Client: Which surface of the target, an ArsR family transcriptional regulator from Papillibacter cinnamivorans, does this nanobody cover?

Target sequence: MLEDKHVYEDKAELLKAIGHPVRLCIVQRIMEKGSSNVSGIETCIPSSQSSISQHLTRLKAAGIVRGVRVGNEIHYEICNDEIVPIIKAIFESKGAVFIEGGHDDD

Starting nanobody: QVQLQESGGGLVQAGGSLRLSCAASGNILNIIDSGWYRQAPGKEREFVASITIFGKTDYADSVKGRFTISRDNAKNTVYLQMNSLKPEDTAVYYCAVKVLNTNSGRPYKEYWGQGTQVTVSS

Predicted starting complex, target first:
């Protein structure tokens, strides 16, 4: 029982880190661009720069993103590949439609 | 390493339909973007359609409303349903994927299939 607690805590922390609409959108934007500074992240939900910075801090603490200094800026990139299969499972579409949650239906 | 195998190409009459398949194997868990590109003789390779792990799709204007990209994660396969085909859709169609690279340096690695010929006759 105690040996399993560490594994569940680690997995739960990963899920909590991406279990927020703004943080999930931030992860998507970083994946689309490869990396981005704070001002280059446009979320699906209107968010202030300070709110985006707080979410990035949360993602960084969970080991999902890391900051890399590029000139005068910090650029964030994905540094955890465990989230990719999880995102695939969450967003798997049935046929030609997207799952619910704010996707365009182009 | 990721290997991609395209199938489903062939000869079809204008107005007809084809479904292309791209089966991925190897280190596939970190595929974050999959897409179709095409190259006609004497032309540059052009984007056709893409789908991300978030389910977001994108299409070239020339195929919107006629082509549909989809994914079957259980089979690690991406499909391109091509309807209302026109002679101008004649090309070699290539599957490509982006794989997340969590090591430093390059954030993505791209892998390409060998291509499958689609020929649309009048």
């Amino acid at each position: 029982m105690l040996e399993d607690k560490h594994v569940y805590e680690d997995k739960a922390e990963l899920l909590k880190a991406i279990g927020h609409p703004v943080r999930l959108c931030i992860v998507q934007r970083i994946m689309e661009k490869g990396s981005s500074n704070v001002s280059g992240i446009e979320t699906c939900i209107p968010s202030s720069q300070s709110s985006i910075s707080q979410h990035l801090t949360r993602l960084k603490a969970a080991g999902i993103v890391r900051g890399v200094r590029v000139g005068n800026e910090i650029h964030y990139e994905i540094c955890n590949d465990e989230i990719v299969p999880i995102i695939k499972a969450i967003f798997e579409s049935k046929g030609a439609v997207f799952i619910e949650g704010g996707h365009d239906d182009d | 390493q990721v290997q991609l195998q395209e199938s489903g190409g062939g000869l079809v009459q204008a107005g007809g339909s084809l479904r292309l398949s791209c089966a991925a194997s190897g280190n596939i868990l970190n595929i974050i973007d999959s897409g179709w590109y095409r190259q006609a003789p004497g032309k540059e390779r052009e984007f056709v359609a893409s789908i991300t792990i978030f389910g977001k799709t994108d299409y070239a204007d020339s195929v919107k409303g006629r082509f549909t990209i989809s994914r079957d994660n259980a089979k690690n396969t991406v499909y391109l349903q091509m309807n209302s085909l026109k002679p101008e859709d004649t090309a070699v169609y290539y599957c490509a994927v982006k794989v997340l690279n969590t090591n430093s340096g390059r954030p993505y690695k791209e892998y390409w299939g060998q291509g499958t010929q689609v020929t649309v006759s009048s």

Consultant: It covers a hydrophobic patch on two helices, formed by target residues V27, M31, V84, I87 and F91. The target's E32, D81, K88 and E92 supply a charged rim. Every structure and binding verdict here comes from computation rather than measurement. Numbering runs sequentially along each chain, without an antibody scheme.

Client: With the starting nanobody as the reference, what does I32N in CDR1 do?

Consultant: It is predicted to destabilize the complex severely. Binder I32 rests against target V84, whereas the mutant has no reliable placement. Asparagine probably pays to shed water from its amide beside a valine side chain that cannot hydrogen bond.

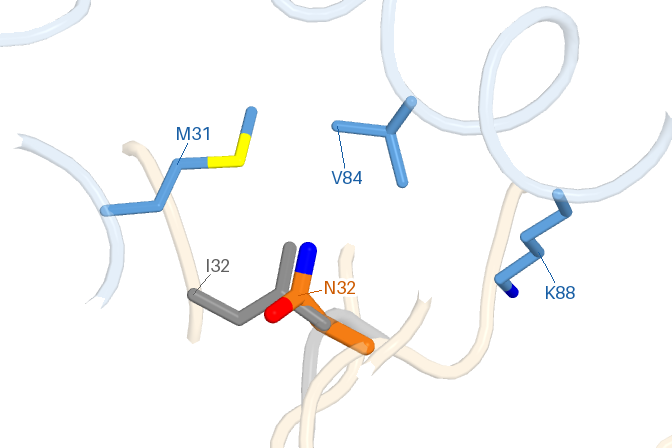
I32N is overlaid on the reference pose near target M31, V84 and K88, with the old side chain gray, the new one orange and target residues blue. These views use one predicted model apiece and draw its polar contacts as dashes; some don't hold up in repeat predictions, and the text doesn't count them.

Client: What about F54Y in CDR2?

Consultant: This mutant is predicted to bind far worse. Binder F54 nestles among target V27, Q28, M31, I87 and F91. Tyrosine adds only a hydroxyl, yet no convincing arrangement emerges, suggesting that the pocket lacks room or a partner for that group.

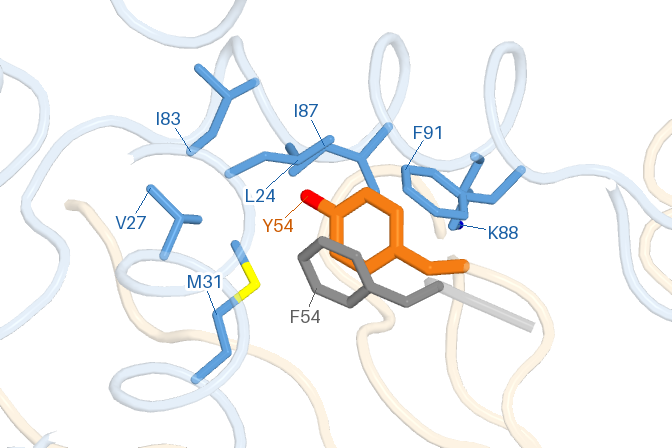
F54Y is overlaid on the reference pose among target residues including V27, M31, I87 and F91.

Client: How does I28E in CDR1 fare?

Consultant: Much worse binding is predicted. Binder I28 hydrogen bonds to target K88 through its backbone, which glutamate could also do in principle. The mutant's placement is uncertain, so the contacts leave the loss unexplained, though isoleucine may support the loop's shape.

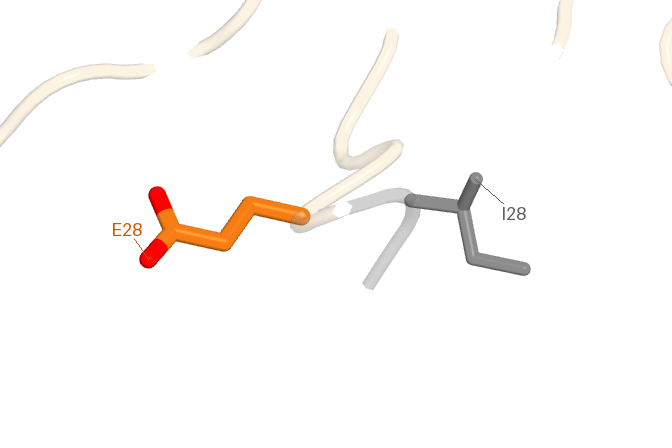
I28E is shown with no target residue close enough to draw.

Client: And F54L?

Consultant: The change is predicted to destabilize the complex greatly. The ring's contacts with both target helices give way to an uncertain fit. Leucine is still hydrophobic, but smaller and branched, so I infer that this pocket selects for shape as well as greasiness.

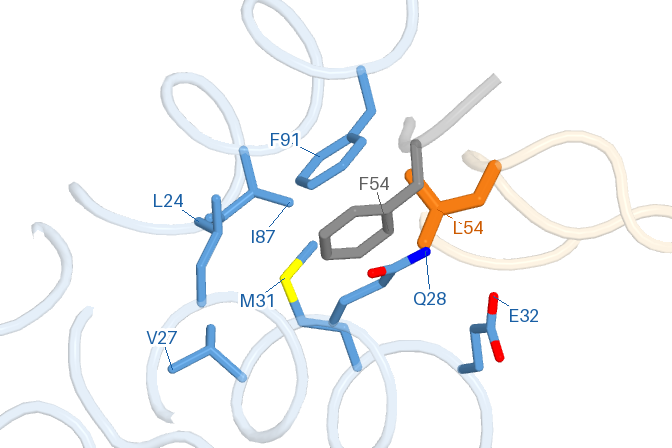
F54L is shown with target L24, V27, Q28, M31, E32, I87 and F91.

Client: What happens with N30R in CDR1?

Consultant: It is predicted to bind much worse. Binder N30 lies against target D81 and hydrogen bonds to it. Arginine might seem a natural partner for aspartate, but the mutant finds no dependable position. Its length, or repulsion from nearby target K88, may be responsible.

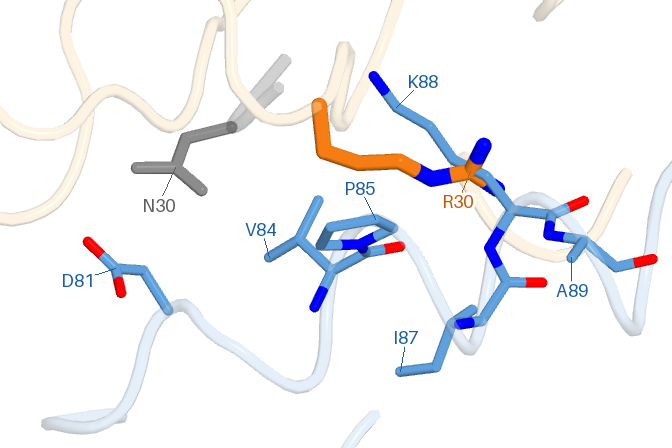
N30R is overlaid on the reference pose near target residues including D81, V84 and K88.

Client: And N30H at the same position?

Consultant: Predicted binding is about the same, so the reference stays. Histidine hydrogen bonds to the backbone of target D81 and touches D81 and V84. The binder shifts: its L29 meets target P85, while its I32 leaves target V84 and its I53 leaves target M31 and I87. The gains and losses appear to cancel.

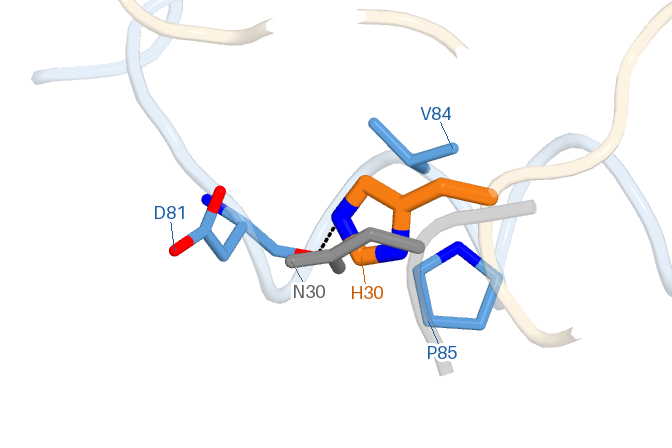
N30H is shown with target D81, V84 and P85.

Client: What does Y108M do in CDR3?

Consultant: It leaves predicted stability essentially unchanged and is not kept. Binder Y108 hydrogen bonds to the backbone of target I30, M31 and G34, whereas methionine only grazes that stretch. As the pose moves, binder F54 reaches target E32, and binder S104 gains a backbone hydrogen bond with target R66. These may offset the missing tyrosine bonds and some packing lost by binder I32 and I53.

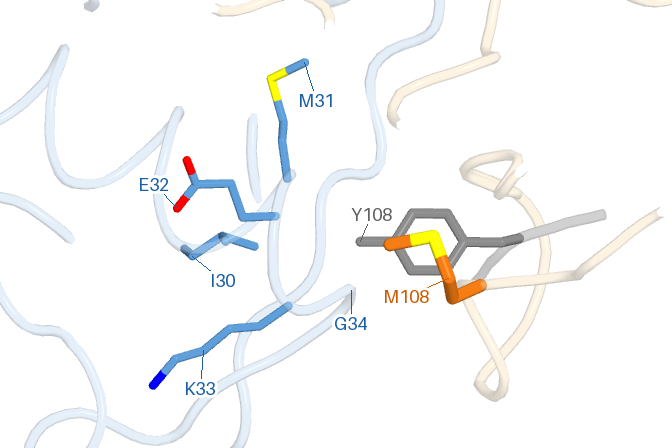
Y108M is shown with target I30, M31, E32, K33 and G34.

Client: How about L29I in CDR1?

Consultant: That mutant is predicted to bind worse. The backbone of binder L29 hydrogen bonds to target K88, and with isoleucine the binding geometry is unresolved. Branching closer to the backbone could disturb the loop that presents this bond.

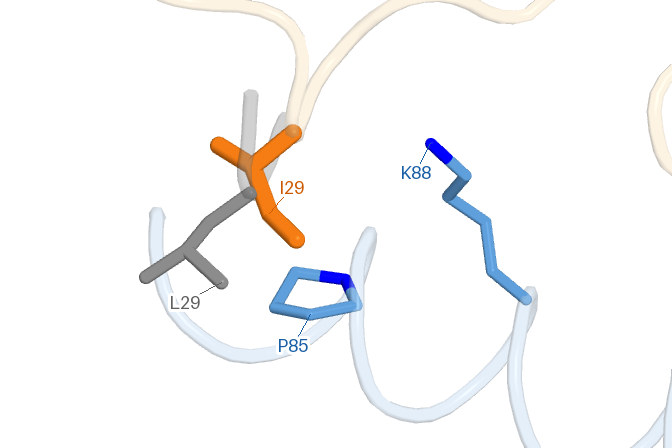
L29I is shown with target P85 and K88.

Client: What follows from P107E in CDR3?

Consultant: A large destabilization is predicted. Binder P107 sits against target G34, while the mutant cannot be placed with confidence. Glutamate removes proline's backbone restraint and adds a charge, and either could matter.

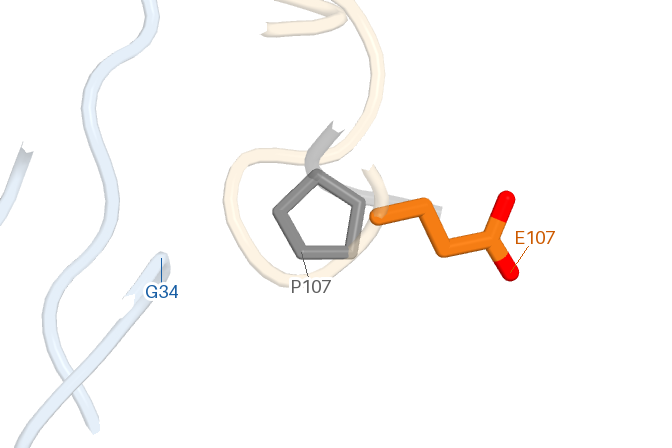
P107E is shown with target G34.

Client: Back in CDR2, what about F54S?

Consultant: Serine is predicted to make binding far worse. No trustworthy pose replaces the one in which phenylalanine contacts target M31, I87 and F91. Such a small polar group would presumably leave the pocket mostly empty.

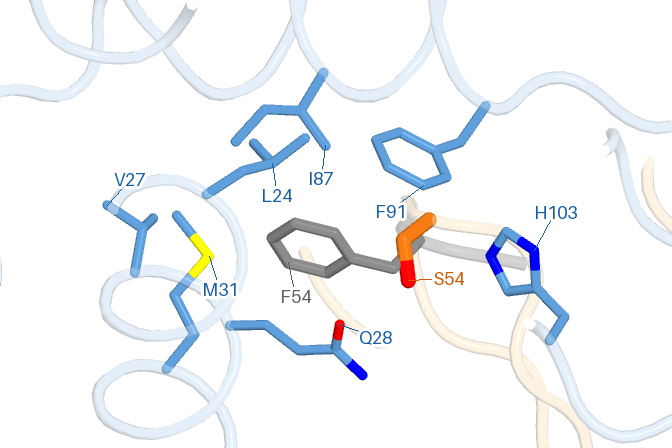
F54S is overlaid on the reference pose near target residues including V27, M31, I87 and F91.

Client: And F54D?

Consultant: It is predicted to destabilize the complex sharply, leaving no credible binding mode. Besides giving up the ring's packing, aspartate would bring a negative charge among nonpolar target side chains, where losing its water is likely costly.

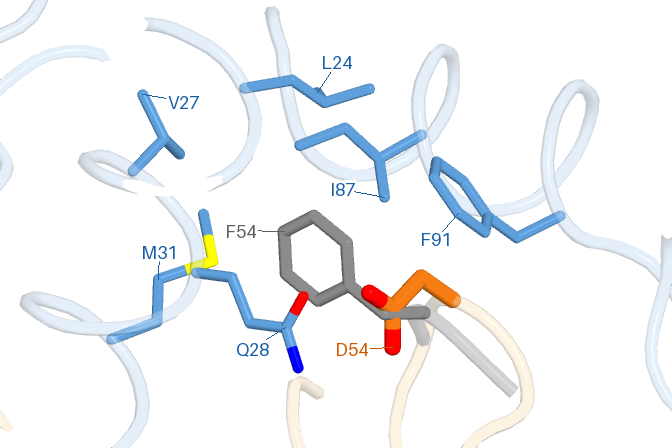
F54D is overlaid on the reference pose near target L24, V27, Q28, M31, I87 and F91.

Client: What does F54N give?

Consultant: Far worse predicted binding, again without a settled pose. Asparagine is neutral, so charge alone cannot explain the pattern. Together with tyrosine, leucine, serine and aspartate, it suggests that the pocket favors a large, flat, wholly nonpolar ring.

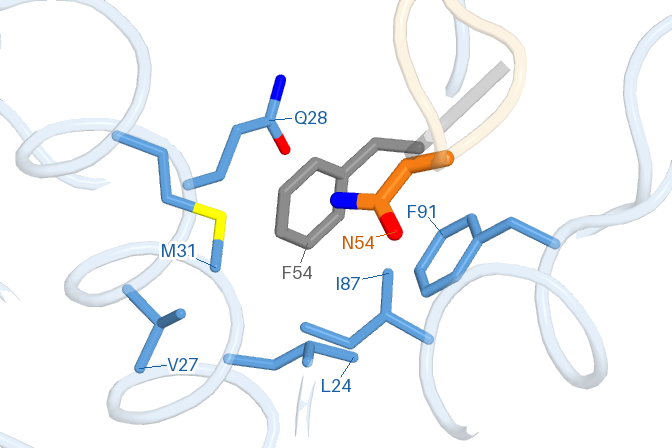
F54N is overlaid on the reference pose near target L24, V27, Q28, M31, I87 and F91.

Client: How does P107S in CDR3 compare with the reference?

Consultant: It is predicted to bind worse, though the drop is smaller than with glutamate. Proline's contact with target G34 has no clear replacement, since the mutant's position is doubtful. Both changes may loosen the loop, with glutamate's size or charge adding a further penalty.

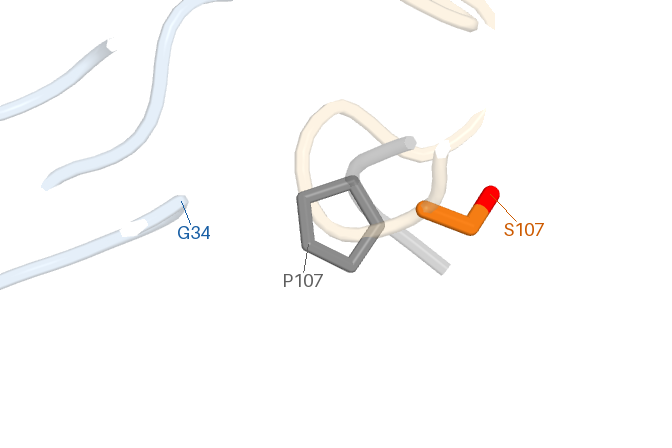
P107S is shown with target G34.

Client: What about G55M in CDR2?

Consultant: This change is predicted to stabilize the complex, and the mutant becomes the reference. Binder G55 only brushes target F91, whereas methionine lies against F91 and E92. Its flexible, nonpolar side chain probably extends the buried patch beside binder F54, outweighing a lost contact between binder Y108 and target M31.

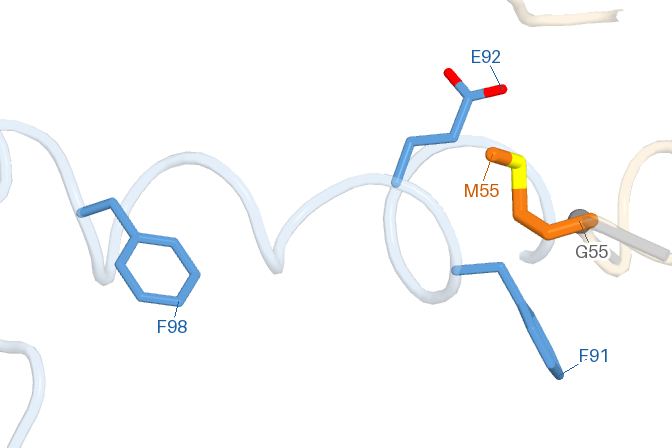
G55M is shown with target F91, E92 and F98.

Client: With G55M in place, what does K109P in CDR3 do?

Consultant: The mutant is predicted to bind better and takes over as the reference. Neither lysine nor proline here touches the target consistently, but binder L100 gains contact with target M31 and V84. The effect therefore looks indirect, perhaps because proline restrains CDR3 in a suitable shape.

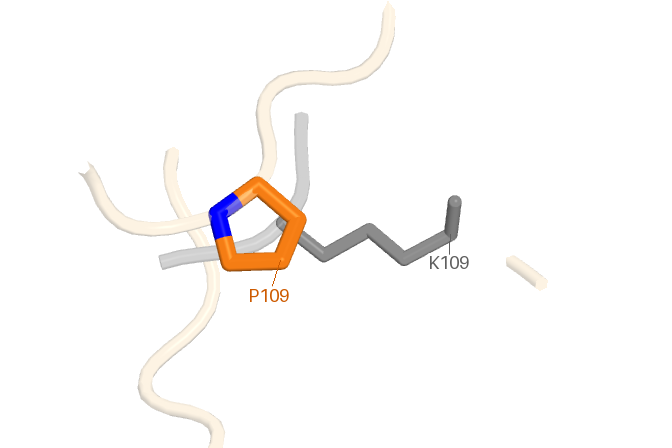
K109P is shown with no target residue close enough to draw.

Client: And T102L in CDR3, on top of both?

Consultant: Better binding is predicted, so this change is carried forward too. Like threonine, leucine makes a backbone hydrogen bond with target R66 and rests against target C79, N80 and D81. Binder S104 gains a hydrogen bond to target E77, while binder L100 gives up target M31 and V84. Leucine may cover the same surface more fully, but the contacts do not single out a cause.

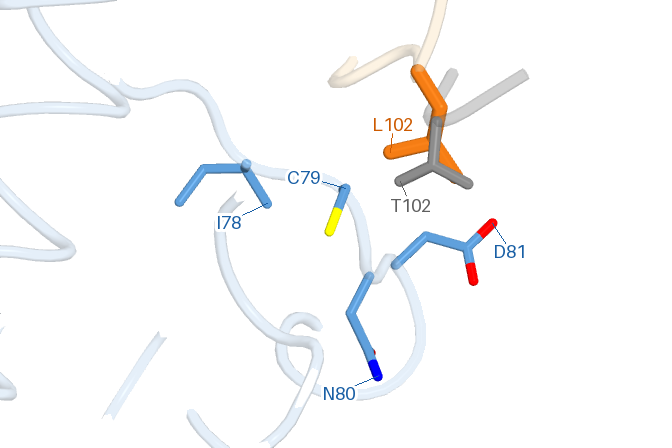
T102L is shown with target I78, C79, N80 and D81.

Client: Which design comes out best overall?

Consultant: The one combining G55M, K109P and T102L. It is predicted to bind far better than the starting nanobody, although confidence in its modelled interface is only moderate.

Its sequence is: QVQLQESGGGLVQAGGSLRLSCAASGNILNIIDSGWYRQAPGKEREFVASITIFMKTDYADSVKGRFTISRDNAKNTVYLQMNSLKPEDTAVYYCAVKVLNLNSGRPYPEYWGQGTQVTVSS

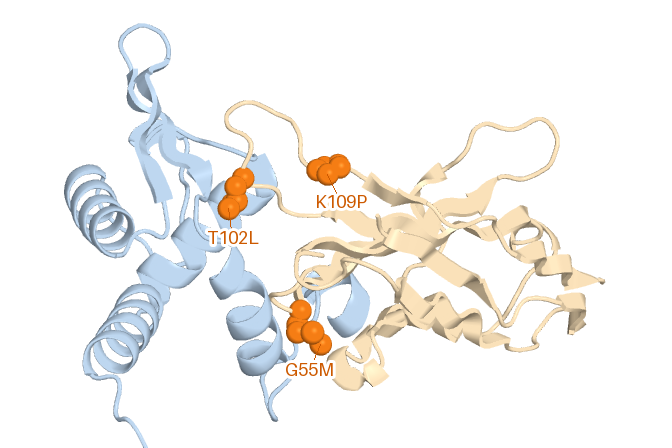
The whole final complex is shown with the target pale blue, the binder pale orange and the side chains from G55M, K109P and T102L as orange spheres.

Client: So what does this target want from a binder?

Consultant: The predictions favor a hydrophobic center, with binder F54 between the target helices, I32 and I53 against target M31 and V84, and methionine at binder position 55 reaching target F91. Around it they favor polar anchors: the backbone of binder I28, L29 and I31 meets target K88, binder N30 meets target D81, and binder K56 and R71 form salt bridges with target E32 and E92, respectively. The roles of binder I31, I53, K56 and R71 rest on modelled contacts alone. In CDR3, the preference is for leucine at 102 and proline at 107 and 109.

Histidine at binder position 30 and methionine at 108 are each tolerated without predicted gain. The changes to avoid are replacing binder F54, even with tyrosine or leucine, putting asparagine at 32, introducing glutamate at 28 or arginine at 30, swapping L29 for isoleucine, and giving up P107.